The target is thymidylate kinase from a Chlamydiota bacterium: MINLLQFNGSVMEKKVGPNSLFITFEGIDGCGKSTQLLKAARFFEDLGYEVVQTKEPGGTMIGKHLRSLLLEEGAKNQRSEVLMFMLDRSEHLRQVIVPALEAGKIVLCDRFIDSTLAYQLEYPFEILDSLNHFATGGLKPNLTFYFDIPLQTAINRRKNRTHTDQIESRSIEYMENVLARYLKVCMRDPERIKIIPSNHSIDQVTKLMEGHLRGSIESNF

The starting design is a three-helix minibinder: MKNYTTEEIIELLEKFAFSEEISDKEFLEYLAAVGQFIFKQFGDETSKKALKNLQKKVEEYLK

Predicted complex (target, then binder):
Amino acid sequence: MINLLQFNGSVMEKKVGPNSLFITFEGIDGCGKSTQLLKAARFFEDLGYEVVQTKEPGGTMIGKHLRSLLLEEGAKNQRSEVLMFMLDRSEHLRQVIVPALEAGKIVLCDRFIDSTLAYQLEYPFEILDSLNHFATGGLKPNLTFYFDIPLQTAINRRKNRTHTDQIESRSIEYMENVLARYLKVCMRDPERIKIIPSNHSIDQVTKLMEGHLRGSIESNF
Amino acid sequence: MKNYTTEEIIELLEKFAFSEEISDKEFLEYLAAVGQFIFKQFGDETSKKALKNLQKKVEEYLK
């Protein structure tokens, strides 16, 4: 089955191997998505699939520099911020994601297009959709997990960390708006985006996620 | 149309990351520069159309 990159025989058409899946992991820091990404990697590896684990920003060498500017230094304006995310995503897709999918691999990516929709509060979805579409050539994940937790739970889990990035250290009001925005994002694409209640044990969350992973294999393979 | 290298486009974005505010005109210019850099790598009609559409939408939003 030809992937979302196919545009009626256009030059952007790219063949994706028959055993490839592109899965993304979304949520605010402290939601547990990195732990679950590792669990998903093991799930696919145990079944004999080749897995690529990656992230945004910072999935490429250029992306590592952009990540430092975005998350460590902190951009002073959101216009530069959104352009840096756009460039990072485009380079990451070209250098890492698309080649892995064409090689028949499972790509597990920590943050992607939905992070932009949720975090770039200054812009309406119409603008951000156009930005994402341009940056990705229209490529969307086959499956996205949104790990839903209360803001206070995420804050408590982050207190056990030695470092917090410039975006996640913004005001509580900003982060509450991000959570509200994530829910709107999920409602716009419920077939692709699965909400995982994540104020539970690691094993309980993994079980819920793995149910969707098995379903995705059955539907796409 | 300027052909930015990877280093040049990063330097452009870094320079403006430390500005308190980017004007509407500057934003459109930087969007065009980043967009053209990305387009050169894809180089097809779909990418060209998508970039023009993005630029038009941003222009309308800024008005």
């Amino acid at each position: 089955m030809i992937n979302l990159l196919q545009f009626n025989g256009s030059v952007m058409e790219k063949k994706v191997g028959p055993n490839s899946l592109f899965i993304t992991f979304e949520g605010i820091d402290g939601c547990g998505k990195s732990t679950q990404l590792l669990k998903a990697a093991r799930f696919f590896e145990d079944l004999g699939y080749e897995v690529v684990q990656t992230k945004e920003p910072g999935g490429t060498m250029i992306g590592k520099h952009l990540r430092s500017l975005l998350l460590e230094e902190g951009a002073k304006n959101q216009r530069s911020e959104v352009l840096m995310f756009m460039l990072d995503r485009s380079e990451h897709l070209r250098q890492v994601i698309v080649p892995a999918l064409e090689a028949g691999k499972i790509v597990l990516c920590d943050r992607f297009i939905d992070s932009t929709l949720a975090y770039q509060l200054e812009y309406p979805f119409e603008i951000l959709d156009s930005l994402n579409h341009f940056a990705t050539g229209g490529l969307k994940p086959n499956l996205t997990f949104y790990f839903d937790i209360p803001l206070q739970t995420a804050i408590n889990r982050r207190k056990n960390r030695t470092h917090t990035d410039q975006i996640e250290s913004r005001s509580i009001e900003y982060m509450e708006n991000v959570l509200a925005r994530y829910l709107k994002v999920c409602m716009r694409d419920p077939e692709r985006i699965k909400i995982i209640p994540s104020n539970h044990s690691i094993d309980q969350v993994t079980k819920l996620m793995e149910g969707h992973l098995r379903g995705s294999i059955e539907s796409n393979f | 149309m300027k052909n930015y290298t990877t280093e040049e486009i990063i330097e452009l974005l870094e320079k403006f990351a430390f500005s308190e505010e980017i004007s509407d005109k500057e934003f459109l210019e930087y969007l065009a520069a980043v967009g053209q850099f990305i387009f050169k790598q894809f180089g097809d009609e779909t990418s060209k159309k998508a970039l023009k559409n993005l630029q038009k939408k941003v222009e309308e939003y800024l008005k």

The site is mostly helical, with a hydrophobic core formed by target Leu83, Met84, Met86, Leu87 and Phe134. The binder's first helix runs past target Ile62, His65 and Leu69 toward Lys76, Asn77 and Arg79. Its second helix covers the core, and its third follows target Glu122 through Phe134.

All structures and binding effects here are computed, not measured. Each round mutates the baseline, the best binder so far.

## Round 1

Glu14 to Gln with Leu62 to Phe is predicted to impair binding severely. Gln14 still touches target Leu69, and Phe62 now rests against target Arg79. However, binder Lys57 loses its salt bridge to target Glu126, and binder Val58 leaves target Ile127, suggesting that the third helix sits less well.

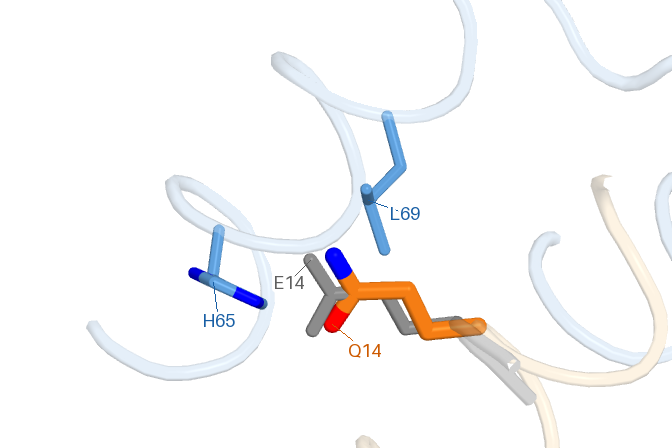
Glu14 to Gln near target His65 and Leu69, with the old side chain gray, the new one orange and target residues blue. Throughout, dashed lines are the polar contacts of just the one model drawn; the text follows the consensus of the predictions, so the two can differ.

## Round 2

Ile10 to Val with Leu62 to Phe is strongly disfavored by the calculation. Val10 retains target Ile62 and His65, and Phe62 again meets target Arg79, while binder Val34 loses target Met86. Phe62 is the shared suspect in these two rounds, though neither isolates it.

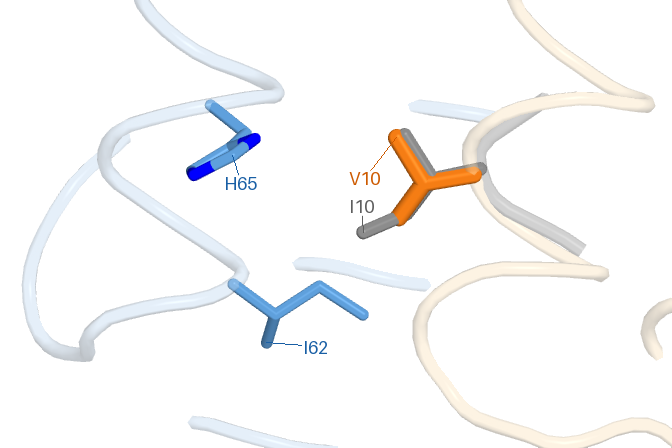
Ile10 to Val beside target Ile62 and His65.

## Round 3

Combining Ser19 to Gln, Ser23 to Trp, Asp44 to Val and Leu62 to Gln is predicted to be very damaging. No reliable complex emerges. In the baseline, both serines hydrogen-bond through their backbones, to target Asn77 and Arg79 respectively, and larger side chains may disturb that loop's shape.

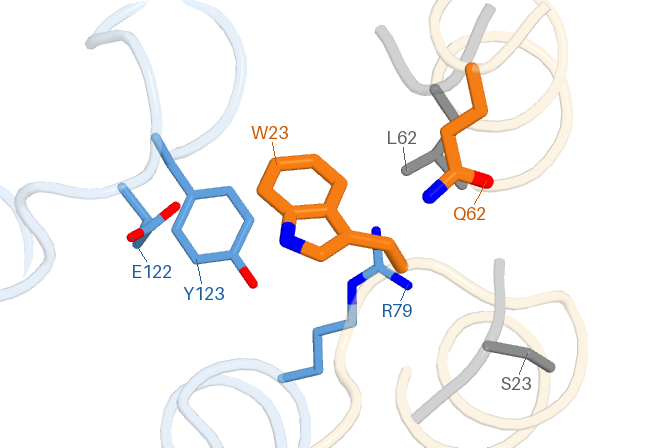
Ser23 to Trp and Leu62 to Gln, overlaid on the baseline pose near target Arg79, Glu122 and Tyr123.

## Round 4

With Phe18 to Ala and Phe27 to Tyr, the design is expected to be a weaker binder. Ala18 gives up packing against target Leu69 and Glu73. Tyr27 keeps target Arg79 and Leu83 but loses Val82 and Tyr123, and the binder's neighboring loop loosens its hold on Arg79. The added hydroxyl may suit this largely nonpolar spot poorly.

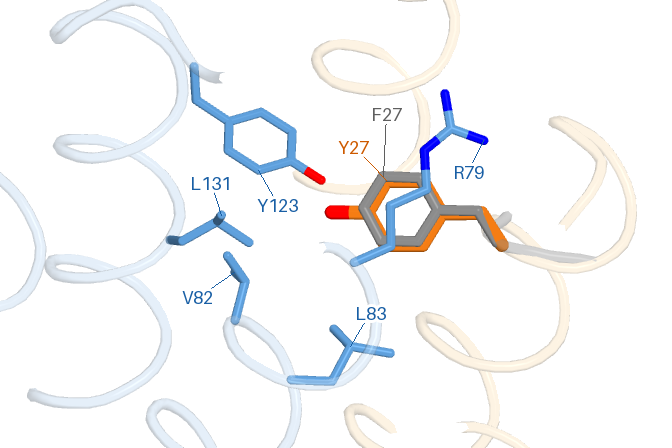
Phe27 to Tyr among target Arg79, Val82, Leu83, Tyr123 and Leu131.

## Round 5

Glu14 to Val, Phe16 to Tyr, Leu31 to Lys and Phe39 to Tyr are together predicted to impair binding greatly. The binder's placement becomes uncertain. Lys31 is a plausible cause, since it puts a charge where leucine lay against hydrophobic target Leu83 and Met86.

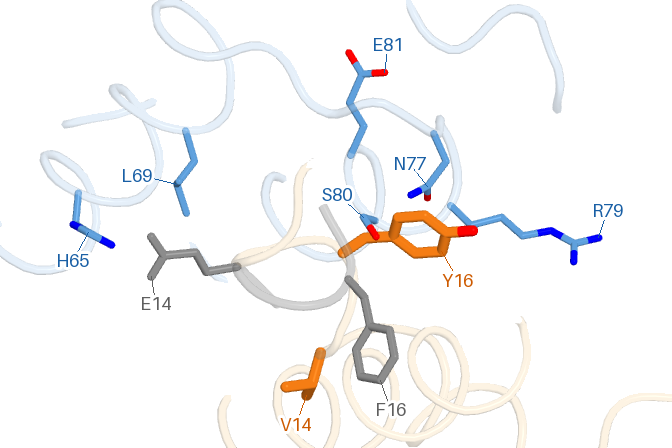
Phe16 to Tyr and Glu14 to Val, overlaid on the baseline pose near target His65, Leu69, Asn77 and Ser80.

## Round 6

Leu54 to Tyr with Val58 to Phe is expected to give a far weaker binder, with no dependable pose. Leu54 had fitted among target Ser130, Leu131 and Phe134, and Val58 against target Ile127. Two aromatic rings may be too bulky between these helices.

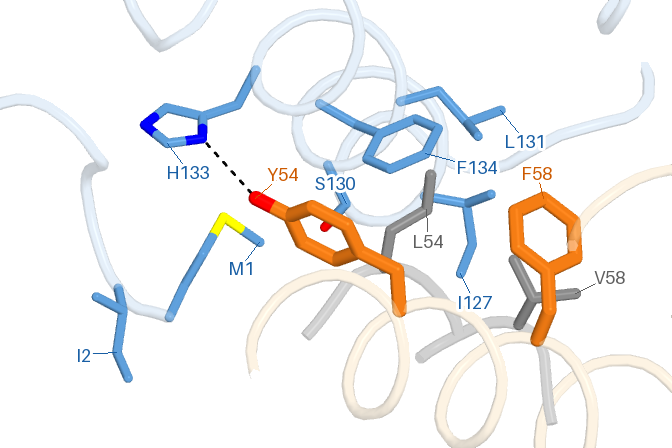
Leu54 to Tyr and Val58 to Phe near target Ile127, Ser130, Leu131 and Phe134.

## Round 7

The calculation heavily disfavors Leu13 to Gln, Ile22 to Asn, Ser23 to Asp and Thr46 to Ser as a set. The complex cannot be modelled with confidence. Leu13 had packed against target Met84, and Ile22 against target Asn77 and Arg79. Polar amides probably replace those nonpolar surfaces poorly.

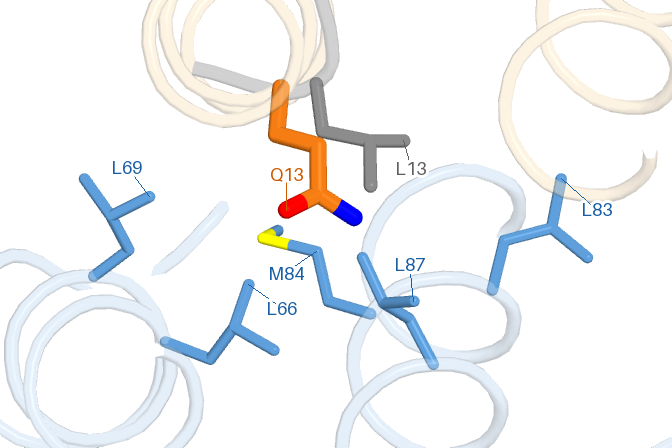
Leu13 to Gln among target Leu66, Leu69, Leu83, Met84 and Leu87.

## Round 8

Val34 to Tyr, Phe37 to Arg, Phe39 to Ile and Leu62 to Asp are jointly predicted to be highly damaging. No convincing pose remains. Val34 and Phe37 had covered target Met86 and Leu87, so extra bulk and charge over the core are likely liabilities.

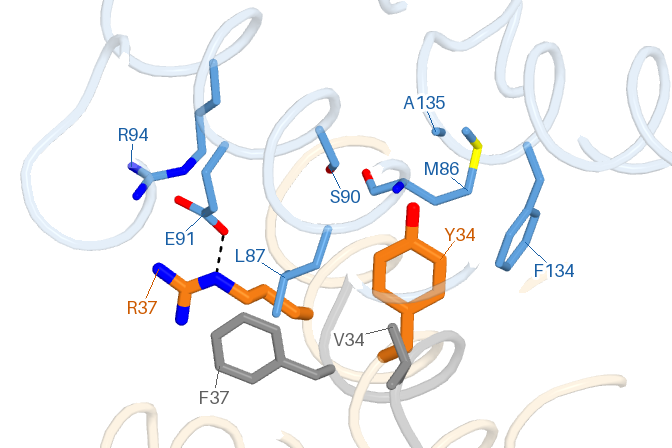
Val34 to Tyr and Phe37 to Arg near target Met86, Leu87, Glu91 and Phe134.

## Round 9

Ala17 to Glu with Asp44 to Leu is predicted to impair binding sharply, leaving the pose unresolved. Asp44 had no steady target contact, whereas Ala17 touched target Ala75 and shared a backbone hydrogen bond with target Lys76. That close approach may leave no room for glutamate.

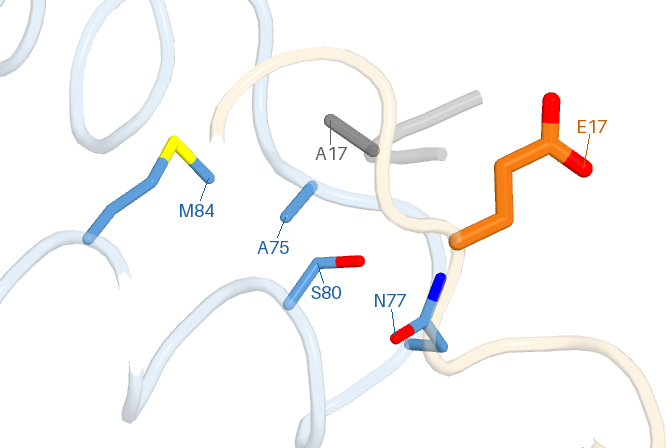
Ala17 to Glu, overlaid on the baseline pose near target Ala75, Asn77, Ser80 and Met84.

## Round 10

Glu14 to Met, Phe18 to Met, Gln41 to Asp and Lys57 to Ile are predicted to be tolerated, with about the same result as the baseline, which stays. Asp41 gains a salt bridge to target Arg94 but sits near the like-charged target Glu91. Ile57 cannot pair with target Glu126, and Met18 leaves target Leu69 and Glu73. Gains and losses may cancel.

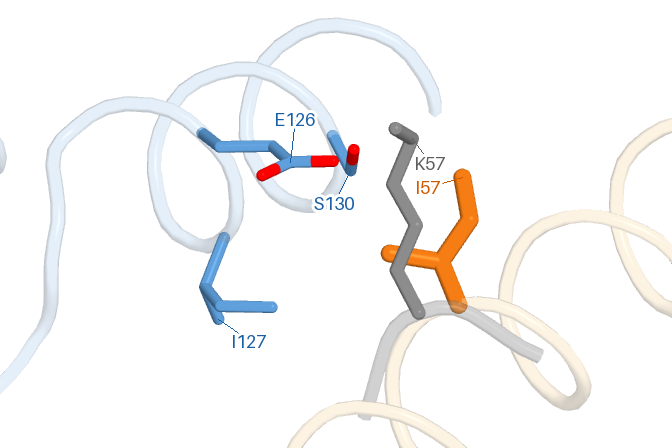
Lys57 to Ile beside target Glu126, Ile127 and Ser130.

## Round 11

Glu14 to His, Phe16 to Glu, Ala17 to Gly and Phe18 to Gln are together predicted to improve binding. His14 keeps target Leu69 and hydrogen-bonds to target Glu73, reaching both residues that Phe18 had covered. The backbones of Glu16 and Gly17 retain their bonds to target Asn77 and Lys76, and each also bonds to target Ser80. Glycine may permit a closer fit, although no mutation can be credited alone. All four enter the baseline.

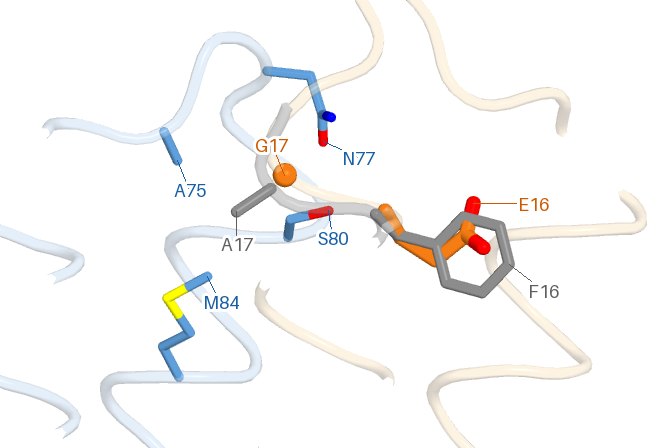
Ala17 to Gly and Phe16 to Glu near target Ala75, Asn77, Ser80 and Met84.

## Round 12

With Ile10 to Ala, Leu13 to Ile, Leu54 to Ala and Tyr61 to Gln, the design is expected to bind far more weakly. It finds no trustworthy pose. The alanines remove nonpolar bulk facing target Ile62 and Phe134, and Gln61 lacks the ring that lay against target Tyr123, Pro124 and Ile127. Several anchors probably weaken at once.

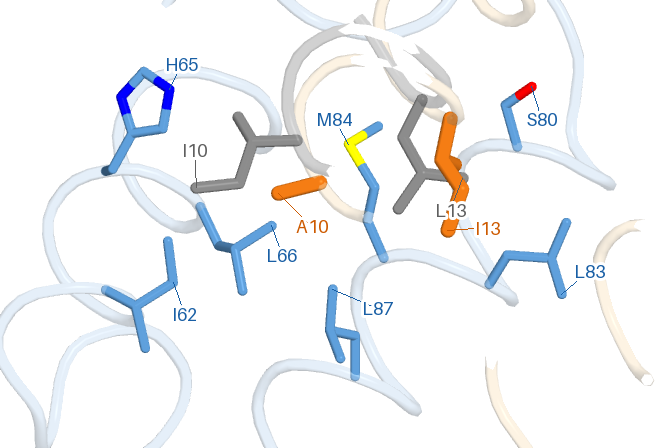
Leu13 to Ile and Ile10 to Ala near target Ile62, His65, Leu83 and Met84.

## Round 13

The set Ile22 to Val, Ser47 to Gly, Leu51 to Ala and Asn53 to Asp is disfavored by the calculation. Val22 preserves the old contacts, and Ala51 still reaches target Phe134. Gly47 and Asp53 lose faint contacts, and binder Tyr61 slips off target Tyr123. Thinner coverage of Phe134 may contribute.

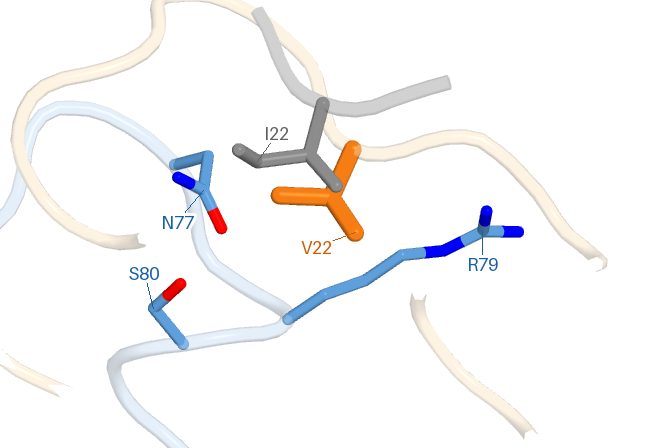
Ile22 to Val beside target Asn77, Arg79 and Ser80.

## Round 14

Glu16 to Ala, Tyr30 to Thr, Ala32 to Ser and Ser47 to Lys are jointly predicted to be advantageous. Ala16 keeps its backbone bonds, and Thr30 packs against target Leu83, which tyrosine only grazed. Lys47 lies along target Phe134 and hydrogen-bonds to its backbone, plausibly using both its nonpolar stem and its charged tip. Ser32 makes no steady contact. All four are carried forward.

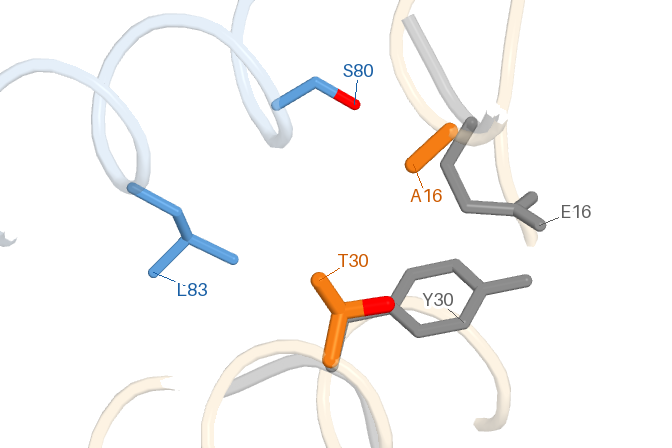
Glu16 to Ala and Tyr30 to Thr near target Ser80 and Leu83.

## Round 15

Ala16 to Ile, Glu20 to Leu, Lys47 to Pro and Leu54 to Met are together predicted to be severely damaging. No confident arrangement is found. Proline cannot reproduce the bond from Lys47 to target Phe134 and may distort the helix, while Met54 reshapes another contact with that same residue.

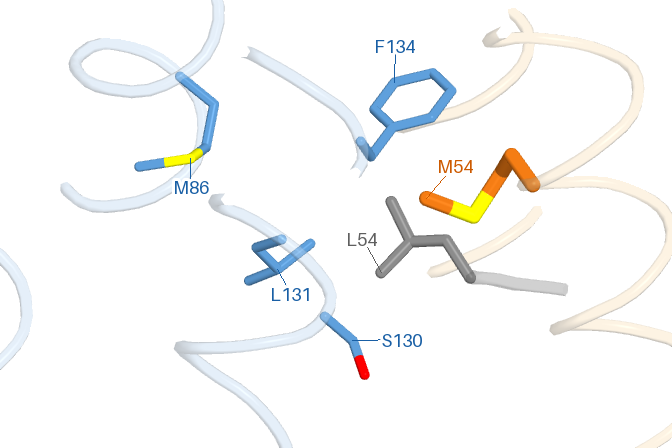
Leu54 to Met among target Met86, Ser130, Leu131 and Phe134.

## Round 16

Phe42 to Ser with Ala50 to Glu is expected to give a stronger binder, and both are kept. Ser42 only brushes target Arg94, where phenylalanine had packed, and Glu50 maintains contact with target Phe134. Binder Gln41 gains packing on target Glu91 but loses its hydrogen bond to Arg94. These contacts do not readily explain the gain.

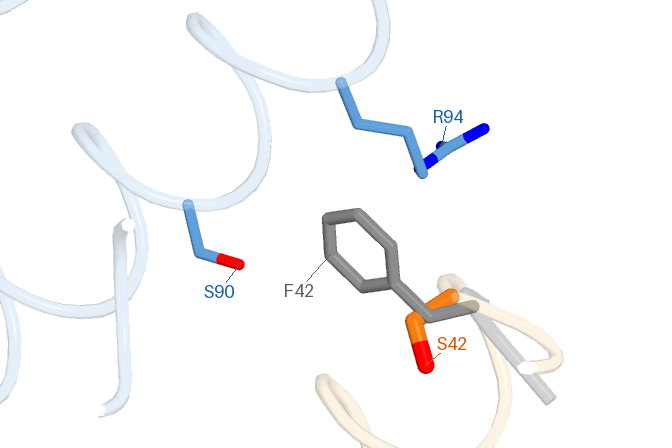
Phe42 to Ser beside target Ser90 and Arg94.

## The final design

The best design carries the mutations from rounds 11, 14 and 16 and is predicted to bind far better than the starting one, with a confidently modelled interface: MKNYTTEEIIELLHKAGQSEEISDKEFLETLSAVGQFIFKQSGDETKKKELKNLQKKVEEYLK

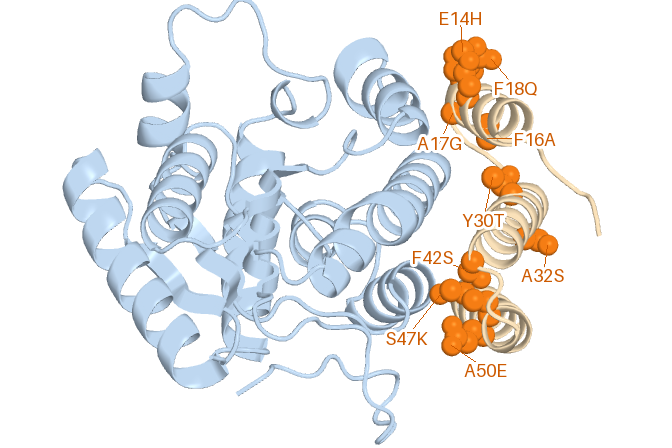
The final complex, with the target pale blue, the binder pale orange and side chains that differ from the start as orange spheres.

## What this target wants

The predictions favor a well-fitted hydrophobic face. Binder Ile10, Leu13, Phe27, Leu31, Val34, Phe37 and Ile38 cover target Ile62 and the Leu83 to Leu87 patch. Binder Leu51 and Leu54 meet target Phe134, and Tyr61 lies against target Tyr123, Pro124 and Ile127.

Around target Lys76 to Ser80, the favored binders use backbone hydrogen bonds, with a tiny residue at position 17 and the serine-containing loop intact. At the rim, they carry hydrogen-bonding or charged side chains: binder His14 for target Glu73, Asp24 for target Arg79 and Lys47 for the backbone of target Phe134.

The calculations argue against charged or polar replacements in the core, aromatic bulk at binder positions 34, 54 and 58, shrinking the nonpolar anchors, and replacing binder Leu62. Because every round combines mutations, these single-position preferences remain inferences.